Designing a Minibinder for a Bacterial PAS Domain

The target is a bacterial PAS domain S-box protein, possibly just one domain of it.

Target sequence: MDERAKMPLREDDERRRAEAALQGADERLPQVALSKIARDLTGRRRDEEKFRGLLESTPDAMVIVDAEGKIVLVNTQTEKLFGYGREELLGQPVEVFVPESMRAKHVQQRNGYLANPVVRPMGLGLNLYGVRKDGSQFPVEISLGPFETEEGLLVSAAIRDISERER

The starting binder has 71 residues and forms two helices joined by a loop.

Starting sequence: SELIELLSSYVKTQVLMYQKMINLYKEFKERGEYDPEELDEYIKEREKDIKKIKKRFKEIKKEVEEYEKKQ

Predicted starting complex, target first:
């Protein structure tokens, strides 16, 4: 018979009692975790929306990756260029955009970059290819920029489709 | 604020990236690599990118500051 404990019902009084019980023992861990979870959800959403607003202002496909090479944000141009929805991309290794034959080398190069990250513009004459969700490949120009956050190092990748140029 | 600092850090990195690309294209011109008219066009595009991201950052920064003042 625990329906009231499952509802945000009373809310006020039952919630207050639950919070007090959580604080009265070594519940500081649960109370801290509860506050951290709430703050992460609201703060992360707001930060992502404003950050995405900047990412949408460029014509390039933008991919933000963490220090482990996992995708943490993409812009709409990335979704359109590669044929993925952002939910498919978040948390995935950035190598989902890399042709399978080049993935092992790309992981090695990425790990080397992350060990000593600098702004790295990519120039003309590099033979880099991206792969879309449908398996098609196309030539790309990629620039990398590291930047710091409170949660650690992030790297922005600006990806440009140069198919028209390569004809 | 923390959000403004995050946005500023990203913008500084992007501007630096665009400036390095411009310098690379200028070096290609000096070495006689690639079509110089195409390189000039790439340089112009990067200069527009710098202006656009700075303008957008100012707009977003103002929006964030107004929101935080109301809190």
């Amino acid at each position: 018979m625990d329906e009231r404990a499952k509802m945000p019902l009373r809310e006020d009084d039952e919630r207050r009692r639950a919070e007090a019980a959580l604080q009265g023992a070594d519940e500081r861990l649960p109370q801290v975790a509860l506050s951290k979870i709430a703050r992460d959800l609201t703060g992360r959403r707001r930060d992502e929306e404003k950050f995405r607003g900047l990412l949408e202002s460029t014509p390039d496909a933008m991919v933000i990756v963490d220090a482990e090479g996992k995708i943490v944000l993409v812009n709409t141009q990335t979704e359109k260029l590669f044929g993925y929805g952002r939910e498919e991309l978040l948390g995935q290794p950035v190598e989902v955009f890399v042709p399978e034959s080049m993935r092992a080398k790309h992981v090695q190069q990425r790990n080397g970059y992350l060990a000593n990250p600098v702004v790295r513009p990519m120039g003309l004459g590099l033979n880099l290819y991206g792969v879309r969700k449908d398996g098609s490949q196309f030539p790309v120009e990629i620039s990398l920029g590291p930047f710091e956050t409170e949660e650690g190092l992030l790297v922005s990748a600006a990806i440009r489709d140069i198919s028209e140029r390569e004809r | 604020s923390e959000l403004i600092e995050l946005l500023s850090s990203y913008v500084k990195t992007q501007v630096l990236m665009y400036q390095k690309m411009i310098n690379l294209y200028k070096e290609f011109k000096e070495r006689g690599e690639y079509d110089p008219e195409e390189l000039d066009e790439y340089i112009k595009e990067r200069e527009k990118d710098i202006k656009k991201i700075k303008k957008r950052f100012k707009e977003i920064k103002k929006e964030v500051e107004e929101y935080e003042k109301k809190q």

The site spans a target helix carrying Lys50, Phe51 and Leu54, the neighboring strands, and the stretch from Val119 to Gly125. All structures and effects described here are computed, and none is confirmed by experiment. Each mutant is built from and compared with the reference, the best design up to that point. Substitutions are always in the binder.

Mutant 1. What does glutamate 45 to lysine do to the strength of the complex? Prediction: Weakens it. Glu45, on the second helix, has no steady contact with the target, yet the mutant cannot be placed with confidence. Lost contacts do not explain this, though a positive charge may be unwelcome near target Arg160.

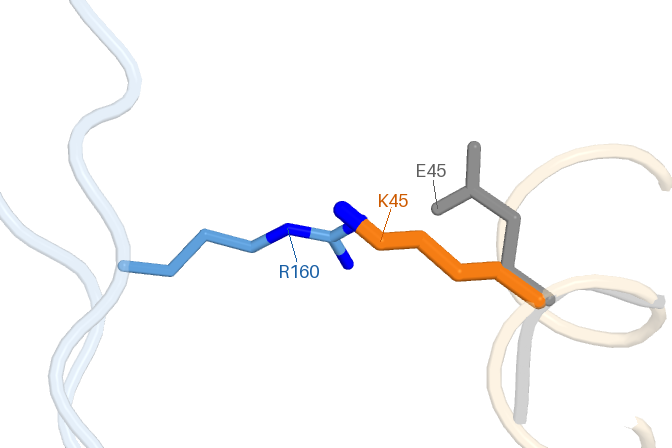
Glutamate 45 to lysine, overlaid on the reference pose near Arg160, with the old side chain gray, the new one orange and the target blue. Dashes in these pictures mark polar contacts in a single prediction; only those that persist from model to model count as bonds in the text.

Mutant 2. With glutamate 2 to lysine, tyrosine 34 to methionine and isoleucine 60 to glutamine, does the binder retain less affinity than the reference? Prediction: Yes, it retains less. In the reference, Glu2 lies against target Glu150, the loop residue Tyr34 touches target Leu124 and hydrogen-bonds to the Gly125 backbone, and Ile60 rests on target Lys50 and Leu54. No reliable pose emerges. Losing the loop's hydrogen bond or making position 60 polar could be responsible.

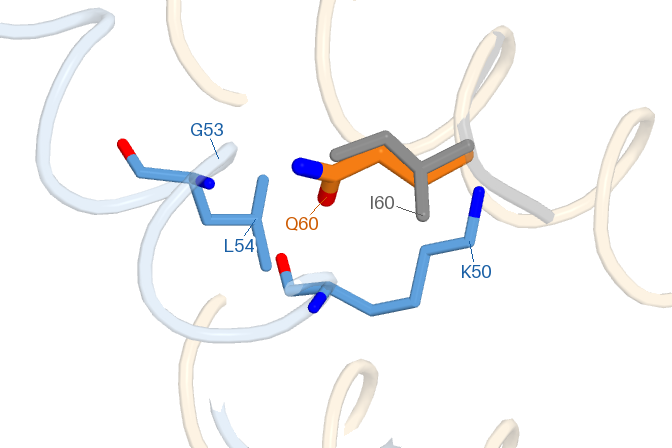
Isoleucine 60 to glutamine, overlaid on the reference pose beside target Lys50, Gly53 and Leu54.

Mutant 3. With glutamate 2 to lysine alone, is binding stronger or weaker? Prediction: Much stronger. At the start of the first helix, two like charges give way to a salt bridge between Lys2 and target Glu150. Relief of the repulsion probably matters, and the trouble in mutant 2 likely comes from its other substitutions. This mutant becomes the reference.

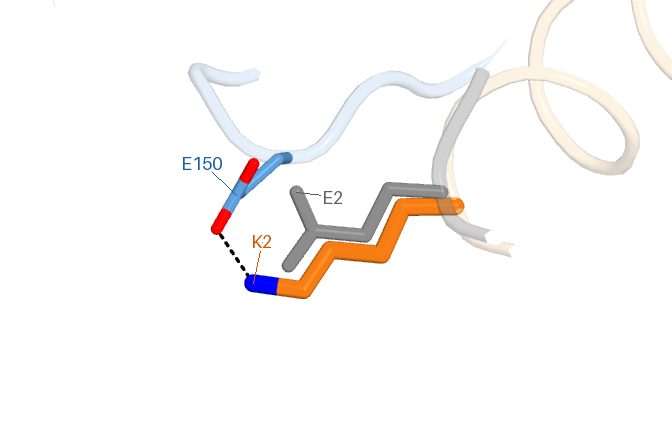
Glutamate 2 to lysine, next to target Glu150.

Mutant 4. Is leucine 7 to phenylalanine a gain, a loss or neutral for binding? Prediction: A large loss. Leu7 fits against target Phe51 and Leu54, while the mutant's placement is uncertain. Both side chains are hydrophobic, so the likely problem is a rigid ring too bulky for the space.

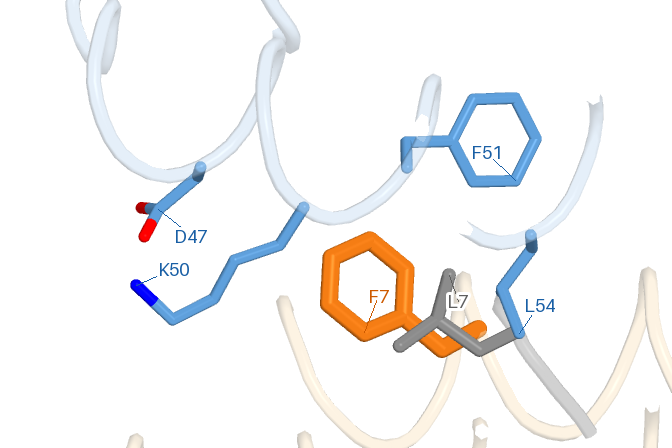
Leucine 7 to phenylalanine, among target Asp47, Lys50, Phe51 and Leu54.

Mutant 5. What do tyrosine 10 to leucine, methionine 21 to valine and glutamate 68 to leucine do to the complex? Prediction: Weaken it greatly. In the reference, Tyr10 covers target Phe51, Leu54, Leu55 and Phe147, Met21 touches target Glu141, and Glu68 pairs with target Arg46. The mutant has no dependable pose. Two side chains shrink and a charge disappears, and their effects cannot be separated.

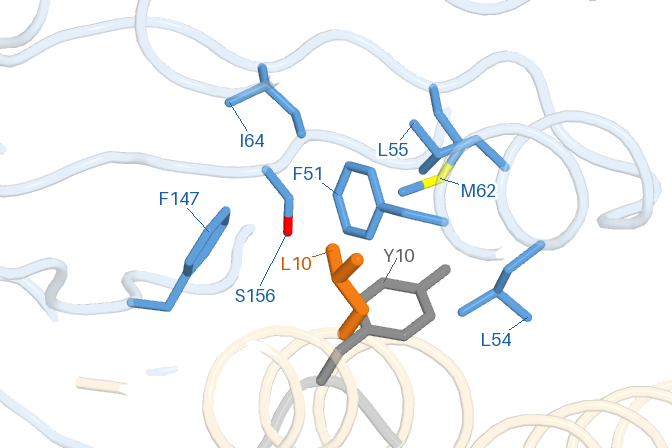
Tyrosine 10 to leucine, with target Phe51, Leu54, Leu55 and Phe147 among the surrounding residues.

Mutant 6. Does phenylalanine 28 to tyrosine leave less affinity than the reference has? Prediction: No, it holds much more. The ring, late in the first helix, still lies on target Leu124, and Tyr28 adds a hydrogen bond to that residue's backbone. Binder Met17, Met21 and Leu24 also gain contacts with target Ser156, Ser143 and Pro121, respectively. The added hydroxyl plausibly anchors this end of the helix at no cost in packing. This mutant is the new reference.

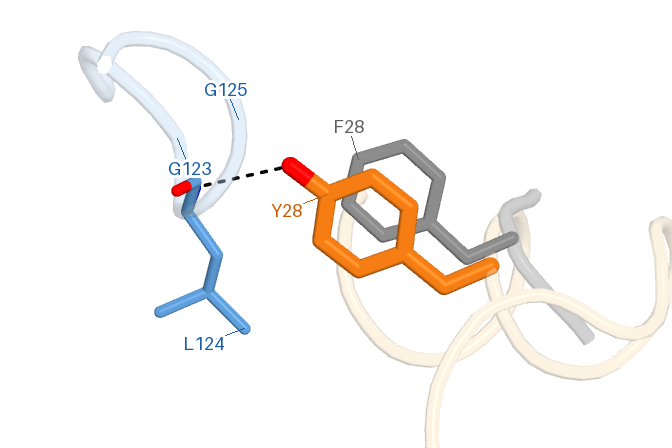
Phenylalanine 28 to tyrosine, beside target Gly123, Leu124 and Gly125.

Mutant 7. With tyrosine 18 to leucine, lysine 20 to alanine and glutamate 38 to threonine, is binding stronger or weaker? Prediction: Stronger. Position 18 gives up hydrogen bonds to target Thr58 and Asp60, position 20 keeps target Pro121 but leaves Val119, and position 38 loses a glancing contact with target Arg165. Elsewhere, binder Glu45 gains a salt bridge to Arg165, and binder Asp49 no longer sits near the like charge of Asp60. The second helix may settle better, but no single substitution can take the credit. All three pass into the reference.

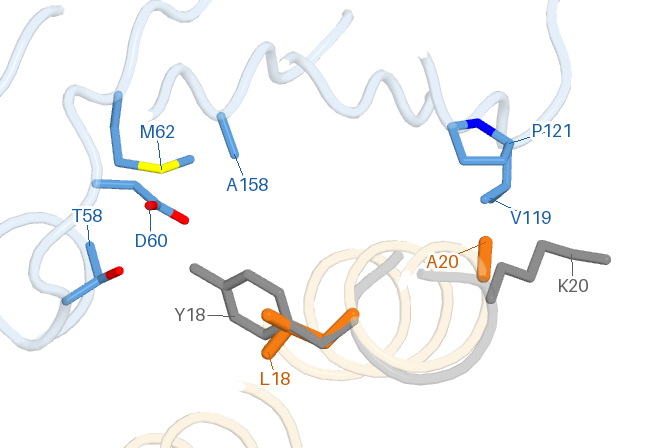
Lysine 20 to alanine and tyrosine 18 to leucine, with target residues including Thr58, Asp60, Val119 and Pro121.

Mutant 8. Are alanine 20 to valine, tyrosine 28 to histidine and glutamate 45 to proline together a gain, a loss or neutral? Prediction: A large loss. The reference has Ala20 on target Pro121, Tyr28 bonded to the target Leu124 backbone, and Glu45 bridging target Arg160 and Arg165. The mutant's position is unresolved. Proline removes that charge and tends to break helices, making it a suspect, though not the only one.

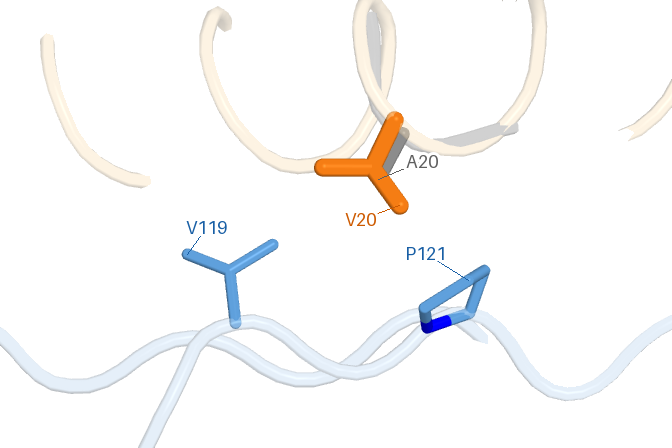
Alanine 20 to valine, overlaid on the reference pose near target Val119 and Pro121.

Mutant 9. What does lysine 2 to tyrosine do to the strength of the complex? Prediction: Nothing notable. Tyr2 trades the salt bridge with target Glu150 for packing and a hydrogen bond to its backbone, while binder Tyr67 loses a hydrogen bond to target Arg46. Since a neutral residue serves as well as lysine, avoiding a negative charge here seems to matter more than supplying a positive one. The reference keeps Lys2.

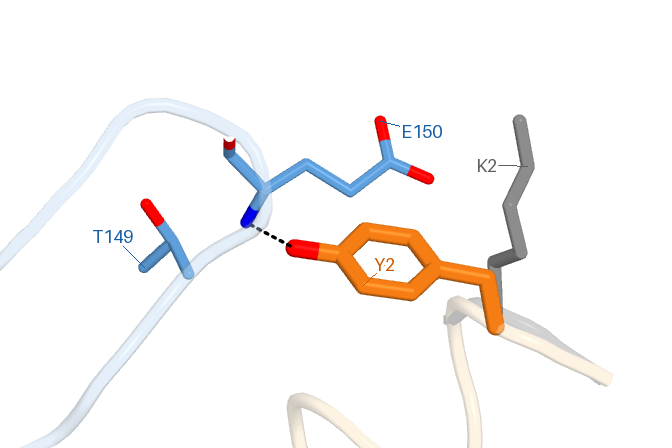
Lysine 2 to tyrosine, beside target Thr149 and Glu150.

Mutant 10. Does tyrosine 10 to valine leave less affinity than the reference has? Prediction: Yes, it leaves less. Val10 still reaches target Phe51 and Phe147, but not Leu54 or Leu55. Nearby, binder Leu6 loses Phe147, and binder Gln14 loses its hydrogen bond to target Ser156. This broad hydrophobic patch appears to need a large side chain, which also fits mutant 5.

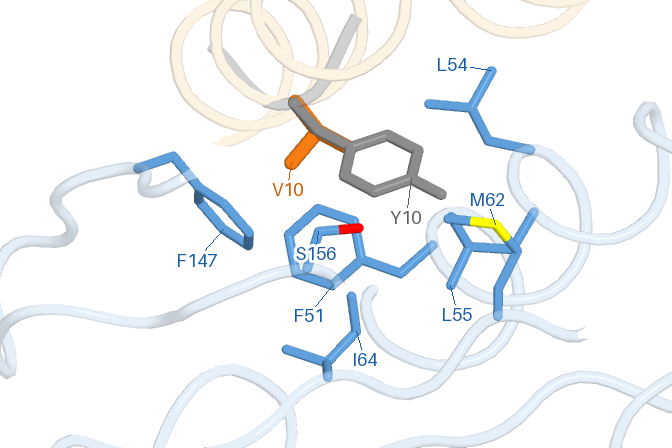
Tyrosine 10 to valine, facing a target patch that includes Phe51, Leu54, Leu55 and Phe147.

Mutant 11. With threonine 13 to serine, methionine 17 to lysine and tyrosine 28 to leucine, is binding stronger or weaker? Prediction: Much weaker. In the reference, Thr13 touches target Gly145 and hydrogen-bonds to the Pro146 backbone, Met17 nestles against the target's strands, and Tyr28 holds target Leu124. No trustworthy arrangement is found for the mutant. Three contact points along the first helix change at once, so any could contribute.

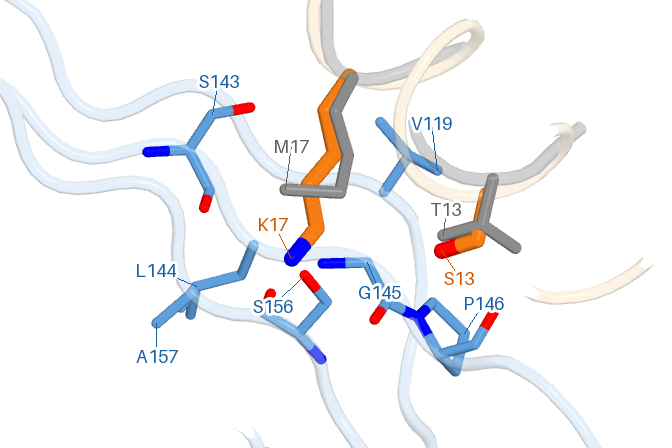
Methionine 17 to lysine and threonine 13 to serine, overlaid on the reference pose near target Val119, Ser143 to Pro146, and Ser156.

Mutant 12. Are leucine 6 to isoleucine, tyrosine 34 to glutamate and arginine 46 to asparagine together a gain, a loss or neutral? Prediction: A large loss. Leu6 normally meets target Phe51, Phe147 and Thr149, and Tyr34 meets target Leu124. Binder Arg46 forms salt bridges with target Asp60 and Glu141, despite two target arginines nearby. The mutant docks with little certainty. Asparagine cannot keep those bridges and glutamate is a poor partner for leucine, but neither effect is isolated.

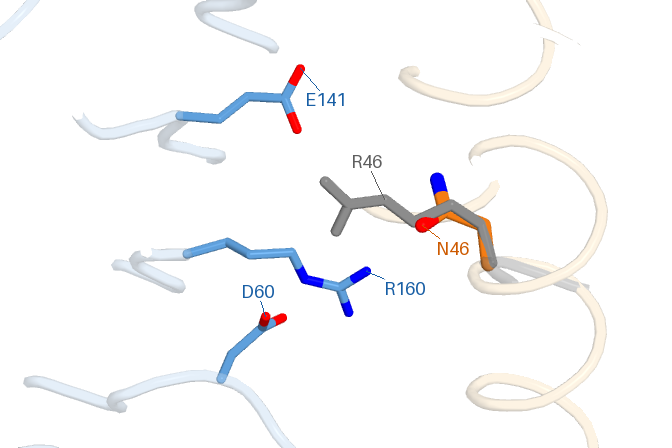
Arginine 46 to asparagine, overlaid on the reference pose among target Asp60, Glu141 and Arg160.

Mutant 13. What does phenylalanine 57 to tyrosine do to the strength of the complex? Prediction: Nothing notable. Either ring, projecting from the second helix, leans on target Leu54. Unlike the hydroxyl at position 28, this one finds no partner on the target, which may be why it adds nothing. Phe57 stays.

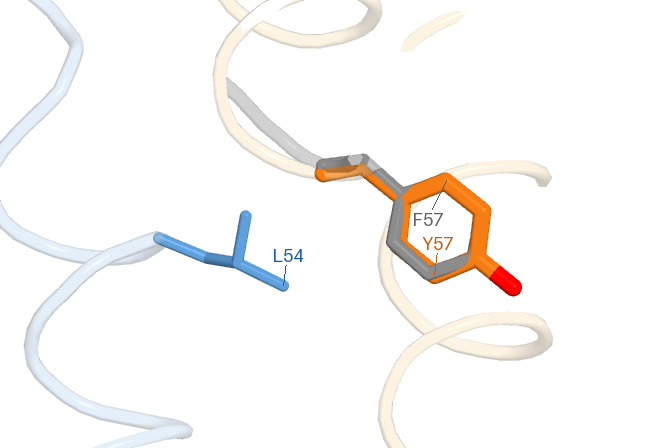
Phenylalanine 57 to tyrosine, against target Leu54.

Mutant 14. Does leucine 3 to glutamate leave less affinity than the reference has? Prediction: Yes, far less. Leu3 lies against target Asp47 and Lys50, whereas Glu3 makes no lasting contact. The binder shifts, and its Leu7, Tyr42 and Glu45 lose contacts too. Although its neighbors are charged, this position seems to need nonpolar packing, and Asp47 may repel a glutamate.

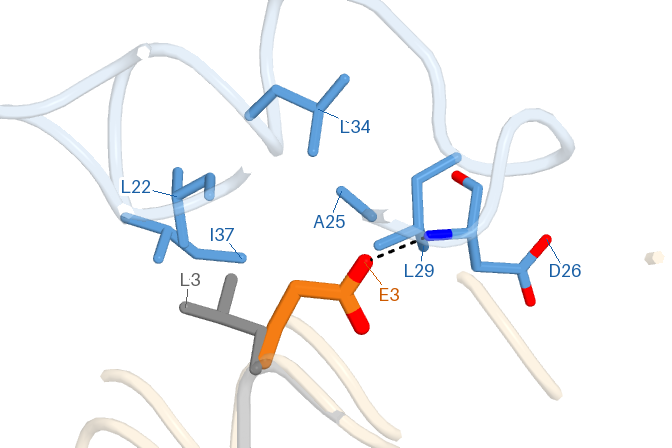
Leucine 3 to glutamate, with the old binder overlaid on the new pose near target Leu22, Ala25, Asp26, Leu29, Leu34 and Ile37.

Mutant 15. With leucine 16 to glycine, tyrosine 42 to tryptophan and aspartate 49 to tryptophan, is binding stronger or weaker? Prediction: Much weaker. Gly16 only grazes target Val119, where leucine packed. Trp42 keeps target Arg165 and adds Leu124 and Arg160, while Trp49 keeps target Pro59 but forfeits the salt bridge to Arg160. The binder also moves. The added bulk apparently fails to offset some combination of lost packing, lost charge pairing and a helix loosened by glycine.

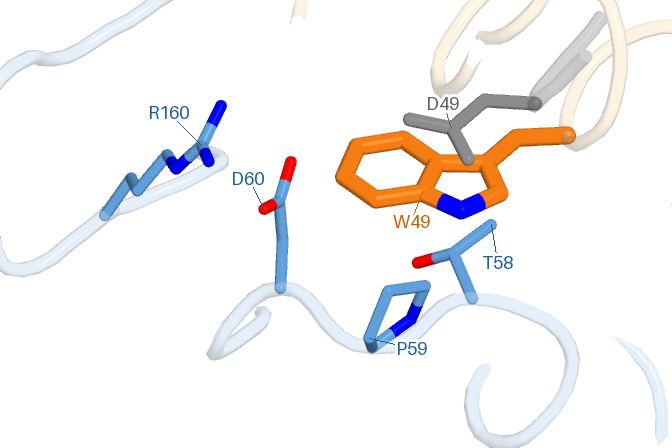
Aspartate 49 to tryptophan, near target Thr58, Pro59, Asp60 and Arg160.

Mutant 16. Are threonine 13 to tyrosine, alanine 20 to tyrosine and glutamate 63 to tyrosine together a gain, a loss or neutral? Prediction: A large loss. The small Thr13 and Ala20 sit against target Gly145 and Pro121, respectively, and Glu63 pairs with target Lys50. The mutant yields no convincing complex. Rings may crowd the first two positions, and the third loses its charge, so the cause remains open.

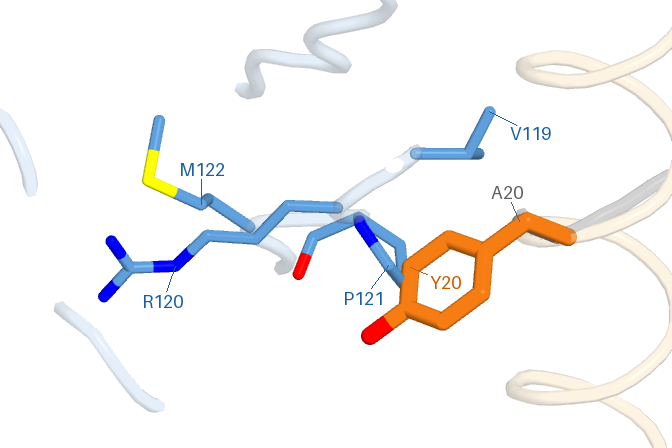
Alanine 20 to tyrosine, overlaid on the reference pose beside target Val119, Arg120, Pro121 and Met122.

Mutant 17. What does leucine 7 to methionine do to the strength of the complex? Prediction: Nothing notable. Met7 keeps target Leu54 but loses Phe51, and binder Tyr67 drops its hydrogen bond to target Arg46. A flexible hydrophobic chain can presumably adapt to a space that the phenylalanine of mutant 4 cannot. Leu7 stays.

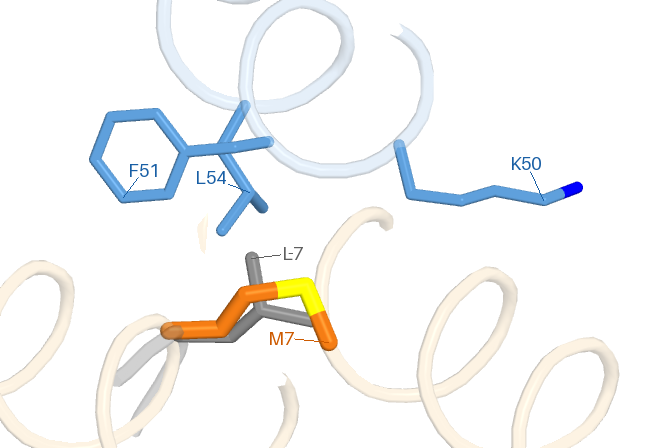
Leucine 7 to methionine, near target Lys50, Phe51 and Leu54.

Mutant 18. Does methionine 17 to lysine alone leave less affinity than the reference has? Prediction: Yes, far less. Met17 is surrounded by target Val119, Ser143, Leu144, Gly145, Ser156 and Ala158, and with lysine the pose becomes unreliable. Burying a charge among these uncharged residues is probably costly. This substitution would be enough to account for mutant 11.

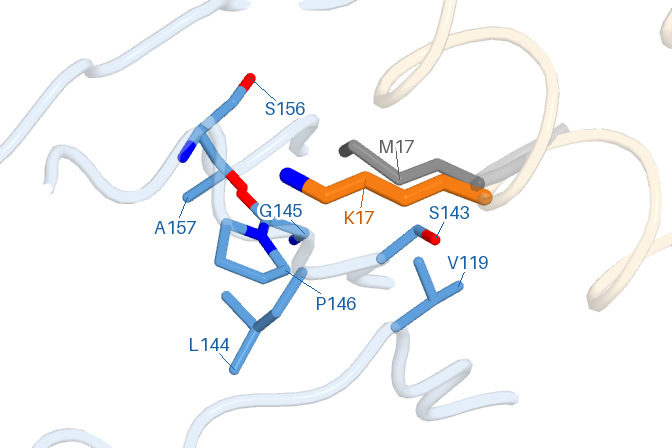
Methionine 17 to lysine, overlaid on the reference pose among target Val119, Ser143 to Pro146, Ser156 and Ala157.

The best design overall is mutant 7, which has a confidently modelled interface and is predicted to bind far better than the start. It carries glutamate 2 to lysine, tyrosine 18 to leucine, lysine 20 to alanine, phenylalanine 28 to tyrosine and glutamate 38 to threonine.

Final sequence: SKLIELLSSYVKTQVLMLQAMINLYKEYKERGEYDPETLDEYIKEREKDIKKIKKRFKEIKKEVEEYEKKQ

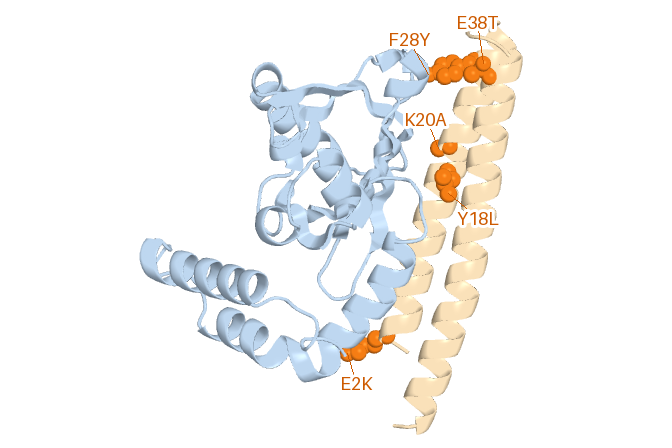
The final complex, with the target pale blue, the binder pale orange and the side chains that differ from the start as orange spheres.

For this target, the predictions favor a first helix with a well-fitted hydrophobic face: leucine at 3 against target Asp47 and Lys50, leucine or methionine at 7 against target Leu54, a large ring at 10 over target Phe51, Leu54, Leu55 and Phe147, and methionine at 17 on the strands. At the ends of that helix, they favor lysine or tyrosine at 2 beside target Glu150, and tyrosine at 28 to reach the backbone of target Leu124.

On the second helix, position 57 accepts phenylalanine or tyrosine. Binder Glu45, Arg46, Asp49 and Glu63 all meet opposite charges and look worth keeping, though only position 45 is tested alone. The predictions disfavor glutamate at 2 or 3, lysine at 17 or 45, phenylalanine at 7 and a small side chain at 10. With less certainty, since these occur only in combinations, they also argue against bulky rings at 13 and 20, and against proline or glycine within the helices.